The target is a CGGC domain-containing protein from unclassified Chloroflexota.

Target sequence: MVKIGIIRCYENSERCAGWNCFPAMANRTGKFEGYDKIEIVGFDTCGGCGHGKADKIVKNAKKLKQHGAEVIHLGNCIVGDCPSRDIYIKELKKRVKLPIIERTHGGPTPEQMAAYRAAEEAKKAKAAAARKARRERAKAGK

Starting binder sequence: GPYEYASKKTRRRVRRIIRALKKGKPVRVVVKSQEELMYLFYQLQKNGLMNSDSELRIVLDIN

In silico complex, binder last:
Amino acid sequence: MVKIGIIRCYENSERCAGWNCFPAMANRTGKFEGYDKIEIVGFDTCGGCGHGKADKIVKNAKKLKQHGAEVIHLGNCIVGDCPSRDIYIKELKKRVKLPIIERTHGGPTPEQMAAYRAAEEAKKAKAAAARKARRERAKAGK
Amino acid sequence: GPYEYASKKTRRRVRRIIRALKKGKPVRVVVKSQEELMYLFYQLQKNGLMNSDSELRIVLDIN
Repeated sequence: MVKIGIIRCYENSERCAGWNCFPAMANRTGKFEGYDKIEIVGFDTCGGCGHGKADKIVKNAKKLKQHGAEVIHLGNCIVGDCPSRDIYIKELKKRVKLPIIERTHGGPTPEQMAAYRAAEEAKKAKAAAARKARRERAKAGK
Repeated sequence: GPYEYASKKTRRRVRRIIRALKKGKPVRVVVKSQEELMYLFYQLQKNGLMNSDSELRIVLDIN
């Protein structure tokens, strides 16, 4: 059993309830591939943008270590999008002394992408039908 | 959304977990479905408990 902690972007956490991170843990996909049994010992964020040399994210990671984390995964929202990602990774490895794994999920699956594309096409078709209905009412004198 | 909806049993279980965490009690739970896991985390986030101050351990017993 591996005891994992998760750290994700603070800004993204206000909009995201872990829509891809938690399914990846449940299904052992992405960077959780190869784990047999998972115990999640905590979650946190980087602590917010634009502040210092990673003191907040290190503080949060140390708390996860106190709770028994054996490895920390950094969310894709940090690794992919955060300008401070390199500083965070360096400081975490230096100051927390746990394995730091970049990323959690592998991104949208082909099924998720197909569902997204189908929803976009349905929205386009609905909008086109609405425009057609308006033109037909205009021709009828309204 | 879909994470706001759960069975009566799951809602009761999660409410009990949140109450214990708010009292500062450590909680360890076994979660057996992705839907239960996602509901739990959605409610933890709404209650401000998605942080390292909370002592919550979740064993994933998902096939």

Every structure and binding change described here is a computational prediction, not an experimental observation.

The first mutant combines two binder substitutions, Gln34 to Leu and Met50 to Phe. Gln34 lies against the target's Pro23 and Ala26 and hydrogen-bonds to Asn27, while Met50, in a loop, rests on target Phe43. Predicted binding is essentially unchanged, so the starting design remains the running best. Leu34 keeps only Pro23, Phe50 adds target Phe22, and binder Asn51 loses its backbone hydrogen bond to Phe43. Gains and losses may cancel, or each may matter little.

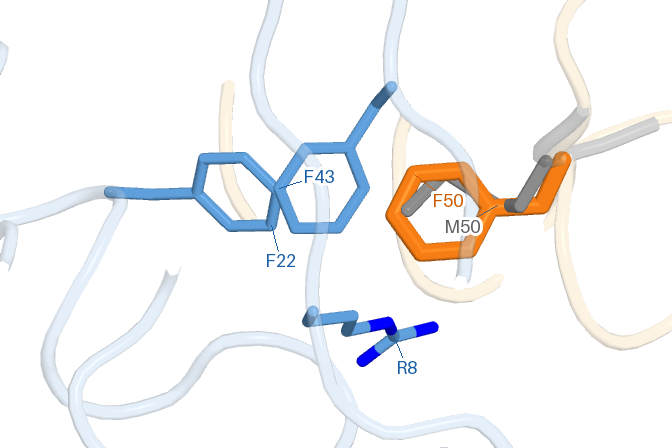
Met50 to Phe beside target Arg8, Phe22 and Phe43, with the old side chain gray, the new one orange and target residues blue. Throughout, dashed lines are the polar contacts of just the one model drawn; a bond that most other predictions lack is treated as absent in the text.

Next come Tyr3 to Phe and Ile58 to Ser. The binder's Tyr3 touches target Trp19, and Ile58, in its second strand, forms a backbone hydrogen bond with target Ile40. This mutant scores far below the running best and has no reliable bound structure. Serine could make the same backbone bond, but it favors strands less and offers little nonpolar surface. Either substitution could be responsible.

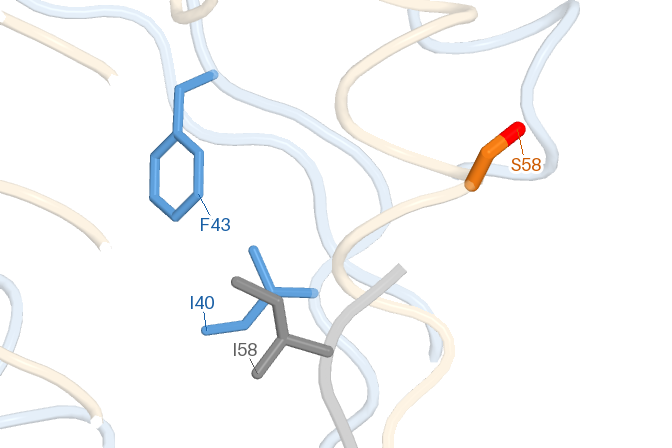
Ile58 to Ser, overlaid on the earlier pose, with target Ile40 and Phe43.

Ser54 to Tyr is paired with Arg57 to Leu. The binder's Ser54 only grazes target His67. Arg57 lies across target Glu39 and Val41 and hydrogen-bonds to the His67 backbone, though it sits near the like-charged Lys3. The pair underperforms badly in silico, and its placement on the target is uncertain. Leucine would remove the repulsion but also the hydrogen bond, and tyrosine might crowd the loop; the two effects cannot be separated.

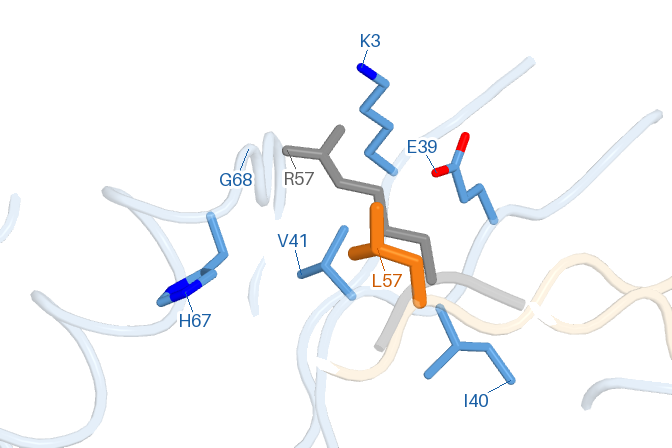
Arg57 to Leu among target Lys3, Glu39, Val41 and His67.

Arg28 to Gly alters the binder's first strand, where the arginine forms a salt bridge with target Glu39. The mutant comes out behind in the prediction, with no dependable binding arrangement. Glycine cannot pair with the acid, and its flexibility may also loosen the strand.

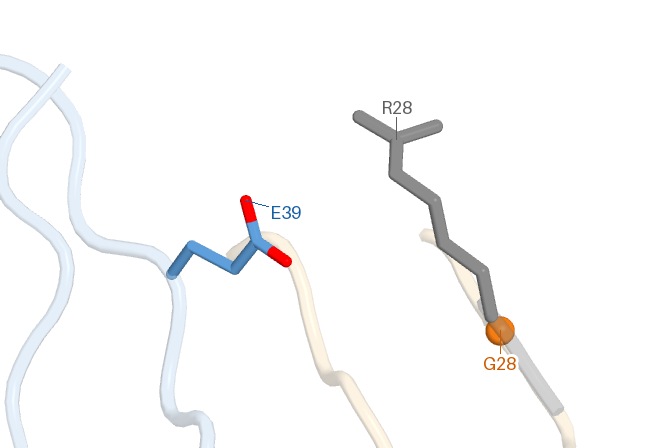
Arg28 to Gly opposite target Glu39.

In the binder's second helix, Gln45 to Arg replaces an amide that hydrogen-bonds to target Arg8 and to the backbone of Ser13 and Cys16. Predicted binding is reduced. Arg45 bonds to the backbone of Ser13 and Glu14 and touches Ala17, but it puts a positive charge beside Arg8, a likely source of the penalty. Elsewhere, binder Gln34 loses target Ala26, and binder Asn51 loses its backbone bond.

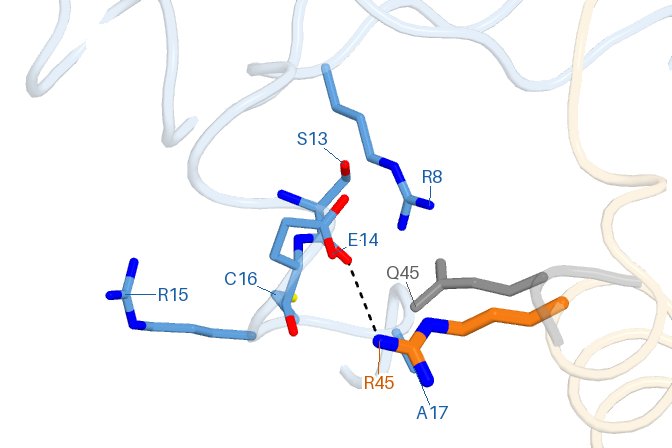
Gln45 to Arg near target Arg8, Ser13, Glu14, Cys16 and Ala17.

Another mutant carries Tyr3 to Lys and Met38 to Pro. The binder's Tyr3 contacts target Trp19, and Met38, in the second helix, covers target Phe22 and Pro23. It scores below the running best and cannot be placed with confidence. Proline tends to disrupt helices and lysine gives up an aromatic contact, so either may contribute.

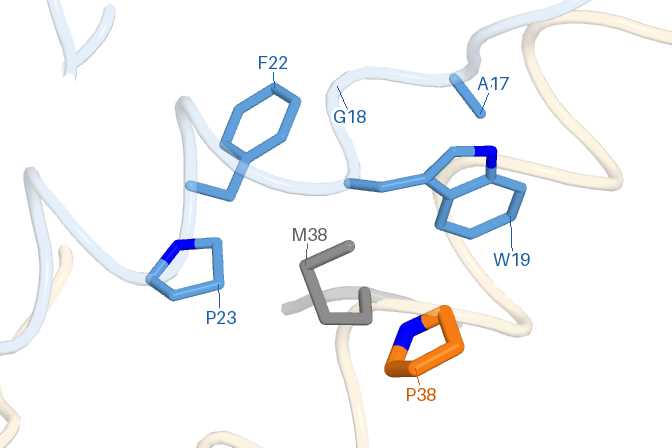
Met38 to Pro facing target Trp19, Phe22 and Pro23.

Met50 to Gln puts a polar side chain of similar length where the binder meets target Phe43. The mutant scores level with the running best and is not kept. Gln50 only brushes target Arg8 and Phe43, and binder Asn51 again loses its backbone bond. Apparently neither that bond nor methionine's packing contributes much here.

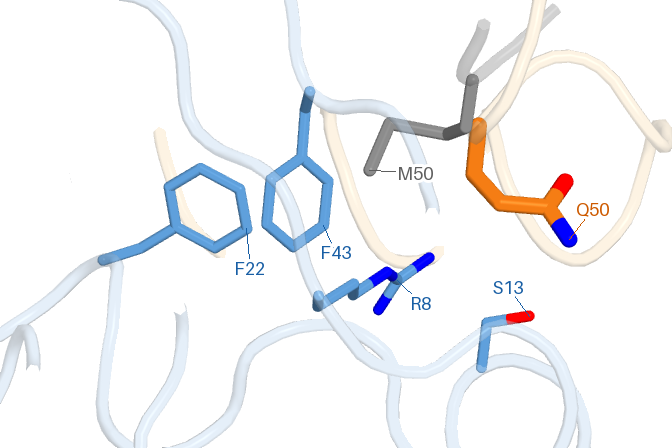
Met50 to Gln with target Arg8, Ser13, Phe22 and Phe43.

Phe41 to Lys changes a residue in the binder's second helix that nestles against target Phe22, Ile40 and Phe43. Predicted binding is sharply reduced, and no trustworthy complex emerges. These neighbors are all hydrophobic, so burying a charge among them is probably costly.

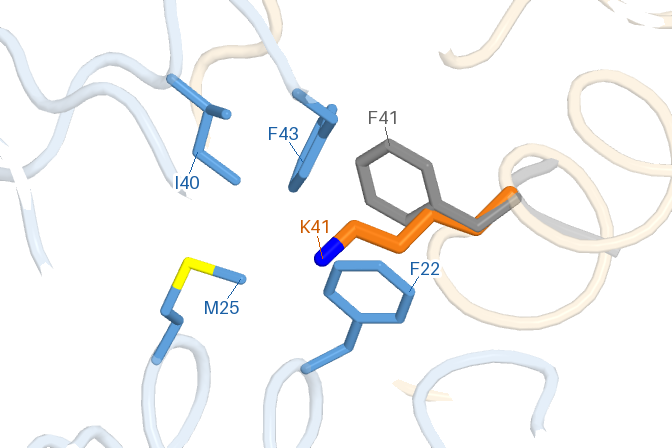
Phe41 to Lys, superimposed on the earlier pose, with target Phe22, Met25, Ile40 and Phe43.

Ile58 to Gln revisits, by itself, the binder residue whose backbone pairs with target Ile40. The mutant falls far behind in the prediction and lacks a convincing bound position. The side chain evidently matters even though the hydrogen bond comes from the backbone. Branched, nonpolar isoleucine may hold the strand in shape for pairing, which would also fit the serine result.

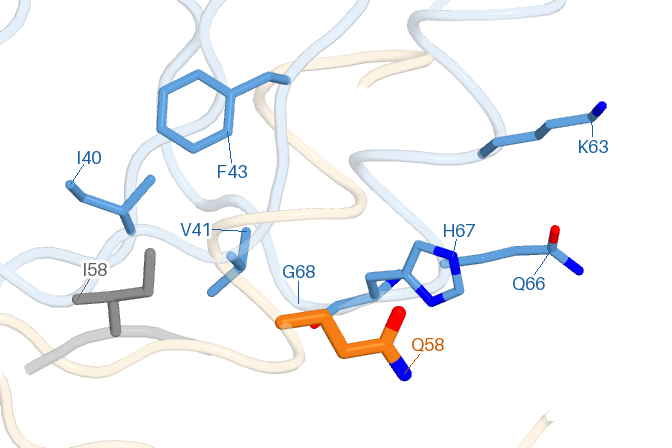
Ile58 to Gln, laid over the earlier pose, near target Ile40, Val41, Phe43 and His67.

Asn51 to His arrives together with Leu56 to Ile. The binder's Asn51 makes the backbone bond to target Phe43, while Leu56, in the second strand, lightly touches target Ile40, Val41 and Gly42. The mutant outperforms the running best in silico and takes its place. His51 merely skims Phe43 and Asp44, and Ile56 adds only a faint contact with Phe43, so the contacts do not explain the gain. Isoleucine's preference for strands might help, but neither substitution can be credited alone.

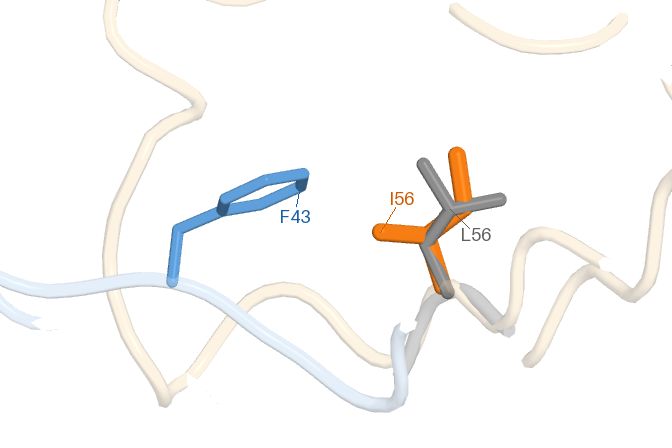
Leu56 to Ile next to target Phe43.

On this new background, Phe41 to Ala trims a binder ring that now packs only against target Phe22. Predicted binding is improved, and the mutant becomes the running best. Ala41 still reaches Phe22. A methyl group may let the helix settle more comfortably against the target while keeping the site nonpolar, as lysine would not.

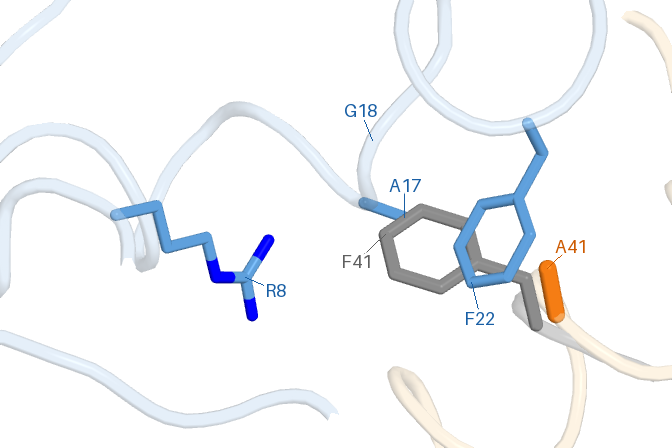
Phe41 to Ala beside target Arg8, Ala17, Gly18 and Phe22.

Gln34 to Leu now appears alone, replacing the binder side chain that contacts target Pro23 and Ala26 and bonds to Asn27. The mutant comes out about even in the prediction, and glutamine stays. Leu34 again touches only Pro23. The hydrogen bond to Asn27 seems dispensable, perhaps because water competes for it.

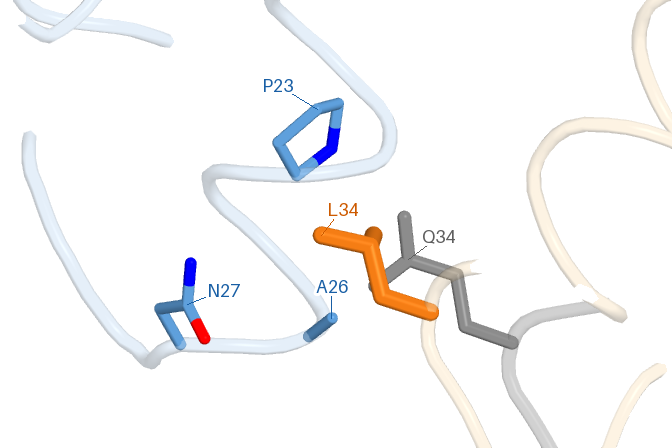
Gln34 to Leu with target Pro23, Ala26 and Asn27.

Ala41 to Leu enlarges the binder residue facing target Phe22. This mutant scores far below the running best. Leu41 still contacts Phe22, and binder Leu60 picks up target Ala26, but along the helix Gln34 loses Pro23 and Ala26, and Met38 loses Phe22. The branched side chain probably props the helix away from the target. Since the larger but flat phenylalanine was tolerated earlier, shape seems to matter as well as size.

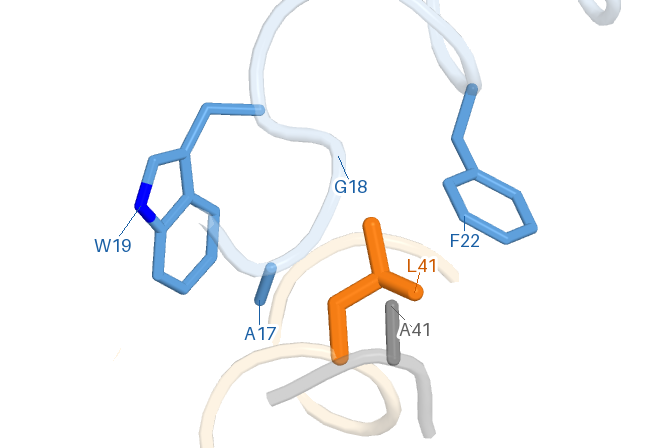
Ala41 to Leu near target Ala17, Gly18, Trp19 and Phe22.

Gln45 to Tyr is combined with Ile58 to Lys. In the running best, Gln45 bonds to target Arg8 and the Ser13 backbone and touches Ala17, while Ile58 both pairs with and leans on target Ile40. The mutant underperforms by a wide margin in silico, leaving its binding mode unresolved. Another polar replacement for Ile58 could be enough to explain this, so tyrosine's own effect is unknown.

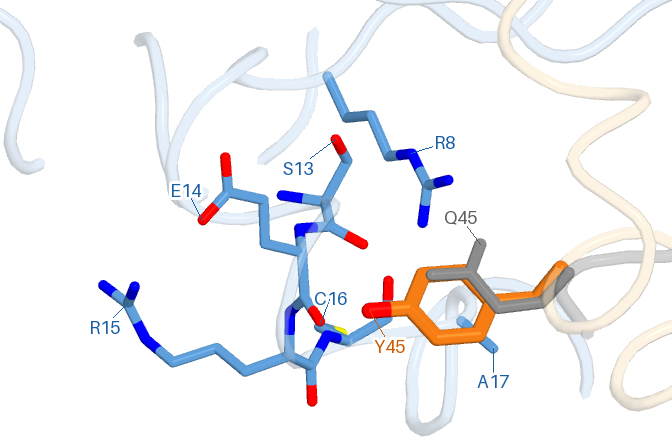
Gln45 to Tyr, overlaid on the earlier pose, among target Arg8, Ser13, Cys16 and Ala17.

Met50 to Trp brings a large ring to the binder loop position that by now contacts both target Phe22 and Phe43. The mutant comes out ahead in the prediction and is carried forward. Trp50 keeps both partners, and binder Val59 gains target Met1, while binder Ser52 loses its packing on Asp44 and Leu64 and its bond to His67. The broad indole may cover the two phenylalanines more fully than the smaller side chains tried here, although the shifts elsewhere could also matter.

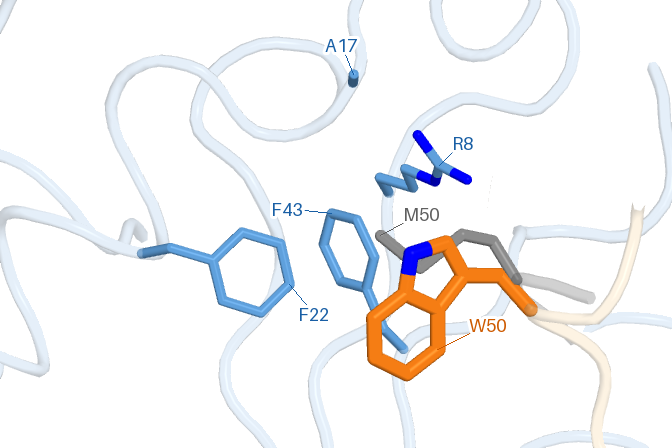
Met50 to Trp with target Arg8, Ala17, Phe22 and Phe43.

Leu60 to Lys alters a binder strand residue that sits against target Met25, Ile38 and Ile40 and shares a backbone hydrogen bond with Ile38. Predicted binding is greatly reduced, with no credible bound structure, and the substitution is dropped. Lysine's charge probably cannot be accommodated in this hydrophobic patch.

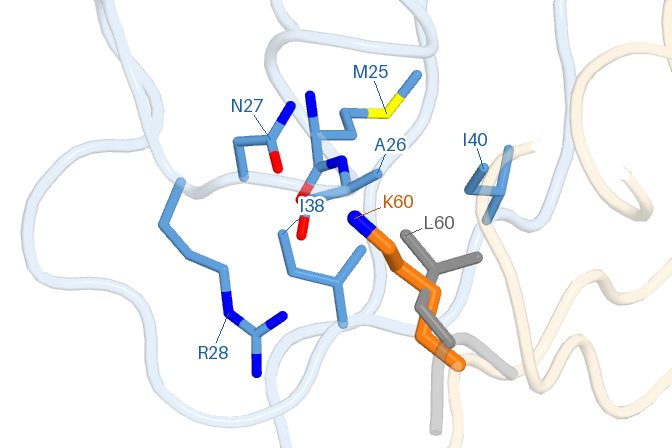
Leu60 to Lys, superimposed on the earlier pose, near target Met25, Ala26, Ile38 and Ile40.

The best design overall carries Phe41 to Ala, Met50 to Trp, Asn51 to His and Leu56 to Ile. It scores far above the starting design in silico, and its interface is predicted with confidence.

Final binder sequence: GPYEYASKKTRRRVRRIIRALKKGKPVRVVVKSQEELMYLAYQLQKNGLWHSDSEIRIVLDIN

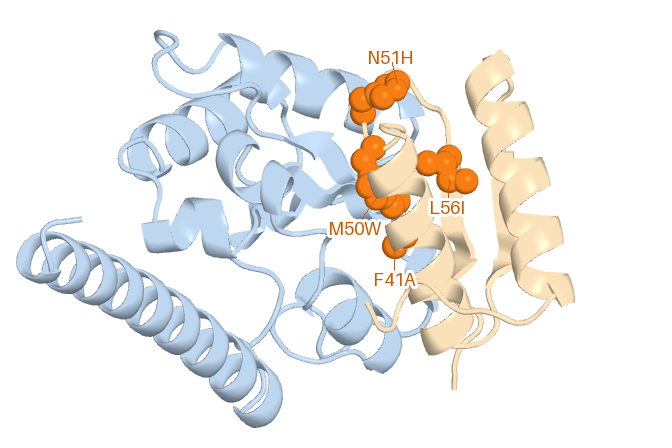
The final complex, with the target pale blue, the binder pale orange and the side chains that differ from the start as orange spheres.

Against this target, the predictions favor a binder that pairs a strand with target Ile38 and Ile40 and covers the hydrophobic surface around Phe22, Met25 and Phe43. On the binder, that means keeping nonpolar Ile58 and Leu60 in the strand, a small alanine at 41 alongside Leu37 and Met38 in the helix, and a broad tryptophan at 50. His51 and Ile56 are supported only as a pair.

Among the binder's polar residues, the predictions favor Arg28 opposite target Glu39 and neutral Gln45, rather than arginine, beside target Arg8. Position 34 accepts glutamine or leucine. Binder Tyr3, Met38, Ser54 and Arg57 were changed only in pairs that fared worse, so retaining them is a cautious choice. The predictions most clearly disfavor lysine at 41 or 60, leucine at 41, and a polar side chain at 58.